# Fitting a nanobody to a RelE/ParE family toxin

A surface that mixes charged and oily side chains asks two things of a binder. It has to cover the hydrocarbon, and it has to give any buried charge a partner in place of the water it loses. The site here, on a Flavobacterium type II toxin-antitoxin system toxin of the RelE/ParE family, posed that problem across helices, strands and loops.

Target sequence: MVKEVVWSEIAELQIKLISELYELQSSKLKAKNLIKEIVTSSMVLKKFPELGTKQEVYPARNYYYRYILTGHYKLIYFISNQSIVIATVFDTRQNPEKLNIFLNENF

Starting nanobody (VHH): EVQLVESGGGLVQPGGSLRLSCVGSGRTSSIESRGWYRQAPGQEPEFLARILFLGTTRYADSVKGRFTISRDLAKSTVYLQMDYLKPEDTAVYYCNARLIRPNGEAWGQGTQVTVSS

All structures and binding outcomes here are computed predictions, and none was measured in an assay. Numbering runs sequentially along each chain, not by an antibody scheme. At each step, a script edited the parent sequence, meaning the best binder so far.

## Step 1: F53Y

F53, in the binder's CDR2, lay against target W7, E12, I15 and V39. Carrying F53Y, the binder was predicted to be far weaker than the parent sequence.

No reliable pose emerged. Tyrosine adds only a hydroxyl, so this mostly nonpolar patch may have lacked room or a partner for it.

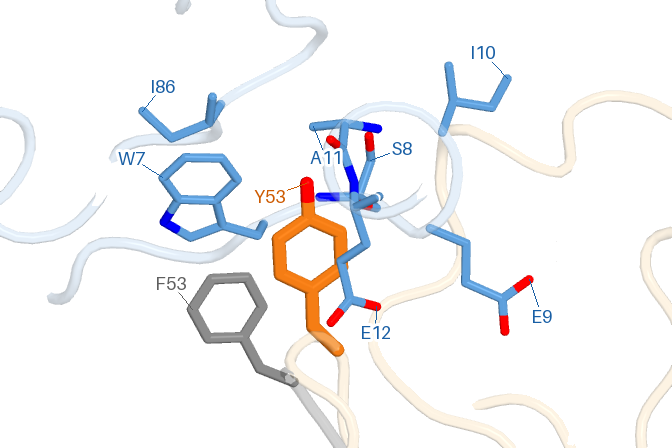
F53Y laid onto the earlier pose near target W7, E9 and E12, with the old side chain gray, the new one orange and target residues blue. Only one of the repeated predictions is pictured each time, with dashes for its possible hydrogen bonds; a bond that most other predictions lack is treated as absent in the text.

## Step 2: S29G+I31L+F53I

In CDR1, S29 touched target I10, N106 and F107 and hydrogen-bonded to the N106 backbone, while I31 met target E9 through packing and a backbone hydrogen bond. F53 was still on its patch. Predicted affinity after S29G+I31L+F53I fell sharply.

The binder could not be placed with confidence. Losing the aromatic ring may have contributed, but these edits could not be separated.

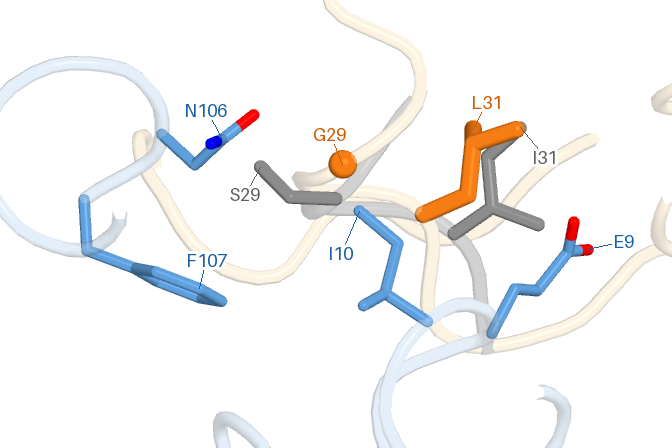
S29G and I31L with target E9, I10, N106 and F107.

## Step 3: S30R+N103R+E105D

Binder S30 (CDR1) and E105 (CDR3) had no lasting target contact, and N103 (CDR3) only grazed target Q82. S30R+N103R+E105D left the modelled hold on the target looser.

R103 brushed target L13, R30 and D105 found no steady partner, and binder S29 lost target I10. The added arginines apparently gained little to offset that loss.

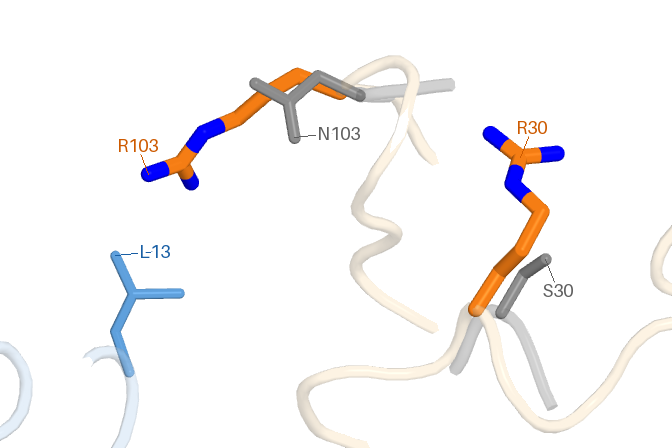
N103R and S30R with target L13, the old binder laid onto the new pose.

## Step 4: S29G+S30N+I100V

Binder S29 sat against target I10, N106 and F107, S30 was unengaged, and I100 in CDR3 touched target S8 and V85. In terms of predicted binding, S29G+S30N+I100V was an improvement, and it became the parent sequence.

G29 made a backbone-to-backbone hydrogen bond with target N106, N30 skimmed N106 and F107, and V100 kept V85. Binder R27 gained hydrogen bonds to the backbones of target N104 and F107 and rested against F107. Glycine's flexibility may have let CDR1 settle differently, though this step alone could not assign credit.

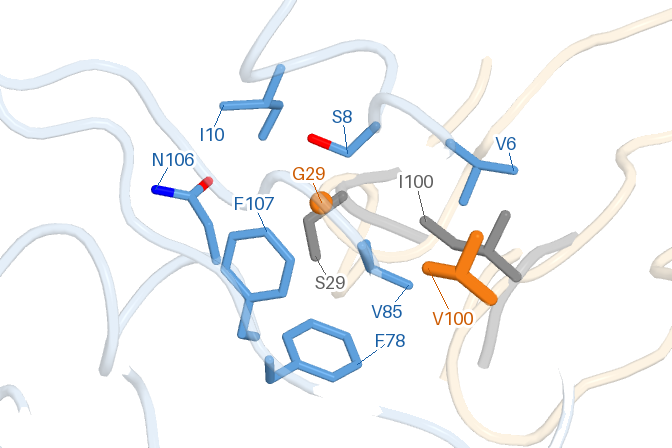
S29G and I100V with target S8, I10, V85, N106 and F107.

## Step 5: V100E

Binder V100 rested on target V85. In the predictions, V100E underperformed the parent sequence.

E100 kept V85 and added packing and a hydrogen bond with target S80, while binder R27 came close to the like-charged target R61. The new bond probably did not repay the cost of putting a carboxylate against a nonpolar strand residue.

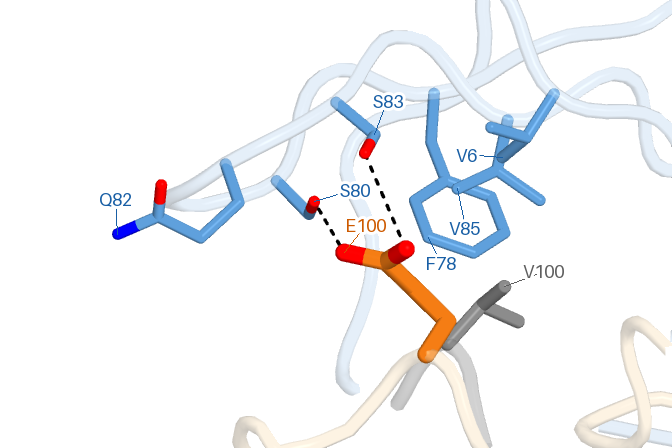
V100E with target V6, F78, S80 and V85.

## Step 6: G29S

Binder G29 was hydrogen-bonded to target N106, backbone to backbone. G29S made computed binding weaker.

Serine recovered its contacts with target I10, N106 and F107, but binder R27 lost its bond to the target N104 backbone. This reversal isolated glycine's benefit, which may have come from the loop shape it allowed.

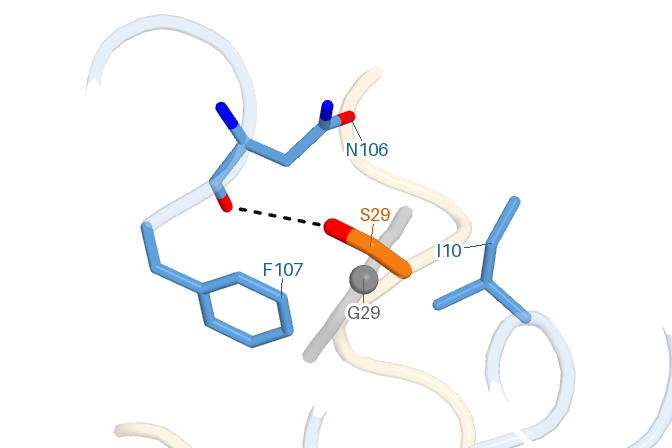
G29S with target I10, N106 and F107.

## Step 7: R34K

R34, in the binder's CDR1, formed a salt bridge with target E9. With R34K, the binder was predicted to be stronger, and the edit was carried forward.

K34 kept the salt bridge, and binder R27 drew near target R61, which would hardly be expected to help. The contacts did not explain the gain.

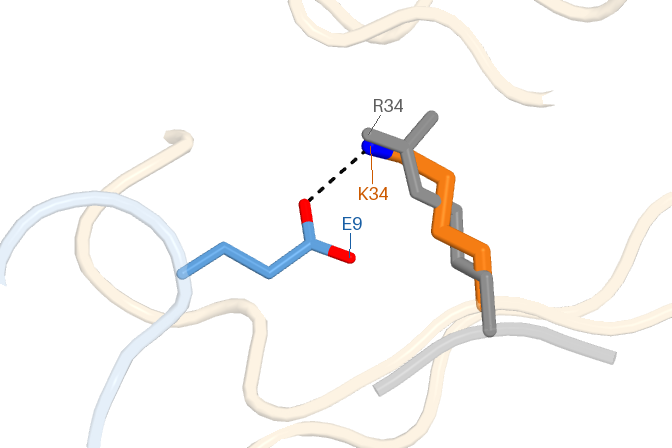
R34K with target E9.

## Step 8: V100E

The same edit was tried on the parent sequence containing K34, where V100 still touched target V85. Expected affinity after V100E was reduced.

E100 lay against target V6 and V85 without the S80 hydrogen bond, and binder N103 lost target Q82. A charge again seemed ill suited to these oily neighbours.

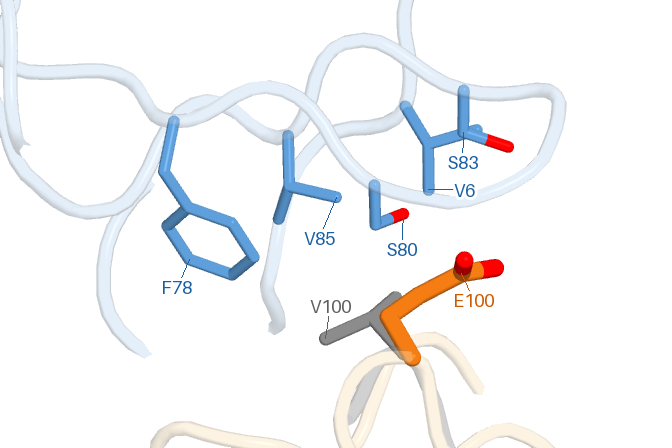
V100E with target V6, F78, S80 and V85.

## Step 9: L54A

Binder L54, in CDR2, hydrogen-bonded to target E12 through its backbone. L54A left the predicted hold about as it was, and the parent sequence kept leucine.

A54 made the same bond. A main-chain interaction can survive the trimming of a side chain, which probably explained the tolerance.

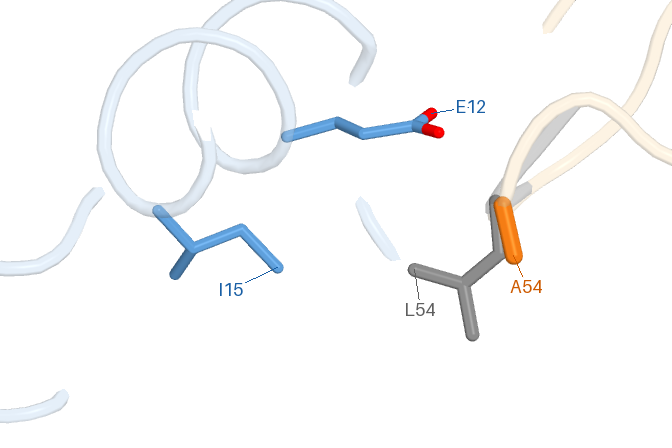
L54A with target E12 and I15.

## Step 10: K34Y

Binder K34 paired with the negative charge of target E9. For modelled binding, K34Y was a large step backward.

Y34 still touched E9, but the salt bridge was gone. Binder R27 also stopped packing against target F107, and N103 against target Q82. A neutral ring was apparently a poor substitute for a positive charge.

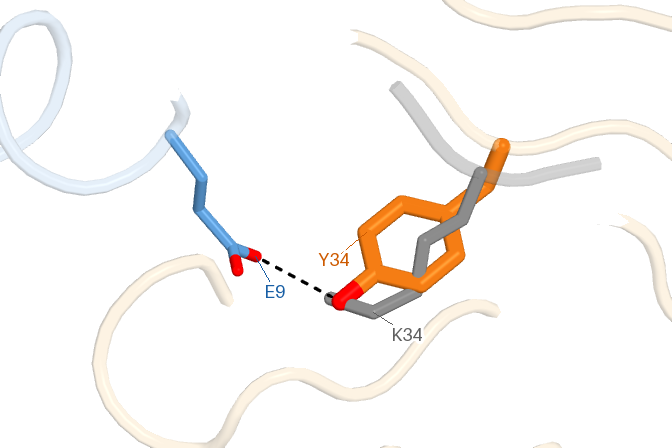
K34Y with target E9.

## Step 11: N30W

Binder N30 made only glancing contact with target N106 and F107. N30W roughly matched the parent sequence in the predictions and was not kept.

W30 spread over target Y63, F78 and F107, and binder V100 reached target S8. However, binder R101 lost its packing with target Y63 and F78 and its hydrogen bond to Y65. Tryptophan seemed to take over surface that arginine had already covered.

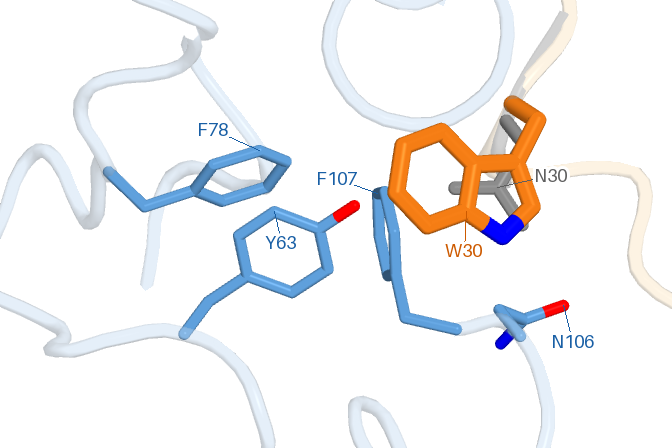
N30W with target Y63, F78, N106 and F107.

## Step 12: K34D

Binder K34 remained the salt-bridge partner of target E9. K34D made predicted binding much weaker.

No dependable pose was found. Aspartate would face E9 with another negative charge, probably turning attraction into repulsion.

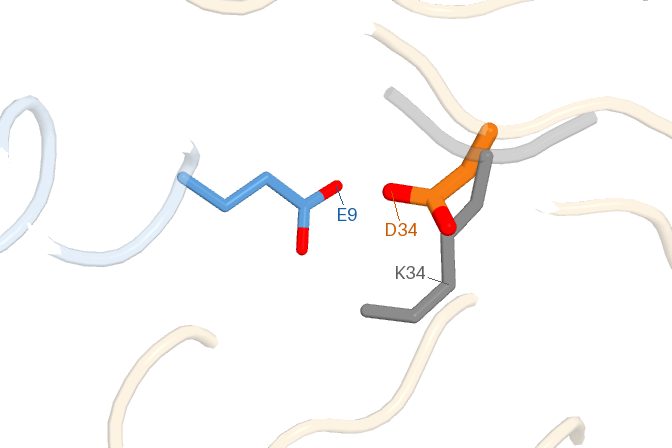
K34D laid onto the earlier pose beside target E9.

## Step 13: R27V+R101L+N103F

Binder R27 sat near target R61, touched F107 and bonded to the N104 and F107 backbones. In CDR3, R101 covered target Y63, F78 and F107 and bonded to Y65, while N103 touched target Q82. Carrying R27V+R101L+N103F, the binder was expected to bind more weakly than the parent sequence.

V27 retained F107, L101 retained Y63 and F78, and F103 retained Q82. The arginines' hydrogen bonds vanished, a plausible cause, although no edit was tested alone.

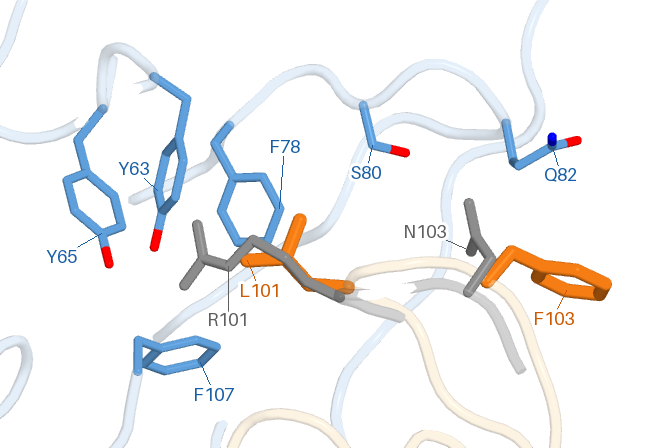
R101L and N103F with target Y63, Y65, F78, Q82 and F107.

## Step 14: T28I+E32L

In CDR1, T28 grazed target I10 and N106, and E32 leaned on target V6. Computed affinity after T28I+E32L improved, and this variant became the parent sequence.

I28 settled against target I10, and L32 kept V6. Binder K34 added a backbone hydrogen bond to target E9, V100 reached target F78, and N103 shifted from target Q82 to N81. The bonds from R27 to the target F107 backbone and from R101 to target Y65 were lost. Both edits matched hydrocarbon with hydrocarbon, which probably helped, but their separate shares were unknown.

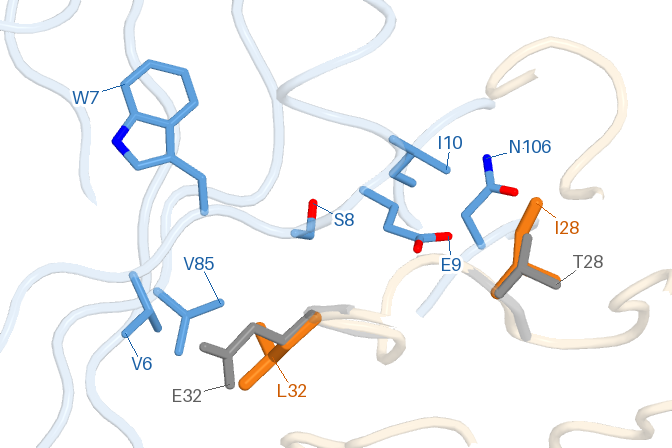
E32L and T28I with target V6, I10 and N106.

## Step 15: G26W+G29F+S33R

In CDR1, G26 had no stable target contact, G29 bonded to the target N106 backbone, and S33 brushed target E9. G26W+G29F+S33R left the predicted hold far looser.

The model gave no trustworthy pose. Bulky replacements may have crowded or reshaped the loop, consistent with the earlier preference for G29, but no single edit could be blamed.

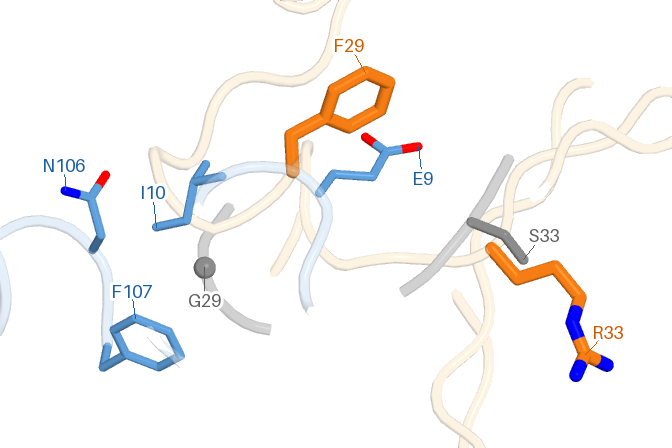
G29F and S33R laid onto the earlier pose near target E9, I10, N106 and F107.

## Step 16: F53G

Binder F53 still covered target W7, E12, I15 and V39. In terms of predicted binding, F53G was a step backward.

G53 only grazed E12, binder L54 picked up target W7, and N103 lost target N81. Leucine may have partly filled the vacancy. The loss was smaller than tyrosine had caused in an earlier parent sequence, suggesting that a gap was easier to tolerate than an ill-fitting group.

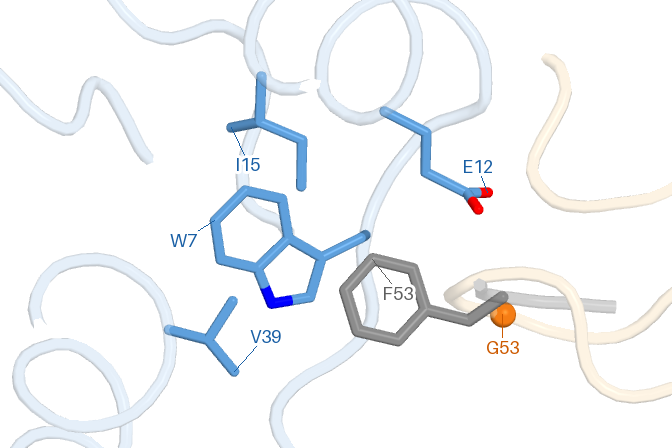
F53G with target W7, E12, I15 and V39.

## The resulting design

The best design came from step 14 and carried T28I+S29G+S30N+E32L+R34K+I100V. It was predicted to bind far better than the starting nanobody, with a confidently modelled interface.

Final sequence: EVQLVESGGGLVQPGGSLRLSCVGSGRIGNILSKGWYRQAPGQEPEFLARILFLGTTRYADSVKGRFTISRDLAKSTVYLQMDYLKPEDTAVYYCNARLVRPNGEAWGQGTQVTVSS

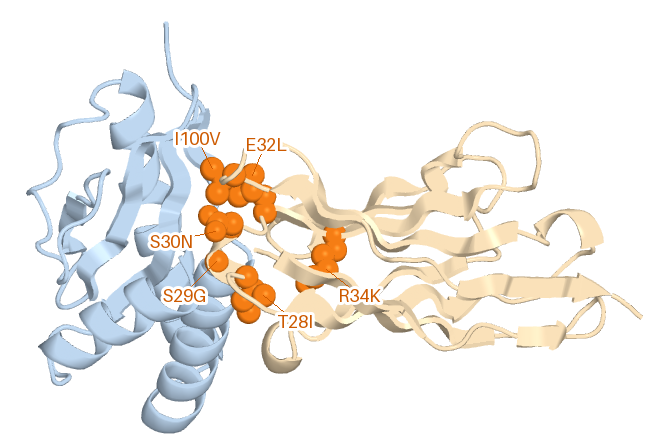
The final complex, with the target pale blue, the binder pale orange and side chains that differ from the start as orange spheres.

## What this target wants from a binder

The predictions favor a positive charge at binder position 34 facing target E9, with lysine ahead of arginine, and phenylalanine at 53 against target W7, E12, I15 and V39. In CDR1, they favor glycine at 29 beside target N106, and the pairing of I28 and L32 against target I10 and V6. At 100, a nonpolar side chain such as valine suits target F78 and V85.

Binder R27 and R101 look worth keeping, since they combine hydrogen bonds with packing on target aromatics. I31 and L54 supply backbone bonds to target E9 and E12, and alanine serves about as well at 54. Framework R71, salt-bridged to target E12, and L73, against target E9, E12 and L13, also line the interface but were never varied.

The predictions disfavor tyrosine or aspartate at 34, tyrosine or glycine at 53, glutamate at 100 and serine at 29. They also caution against loading CDR1 with several bulky residues at once, and they show no clear reward for new contacts that merely displace existing ones.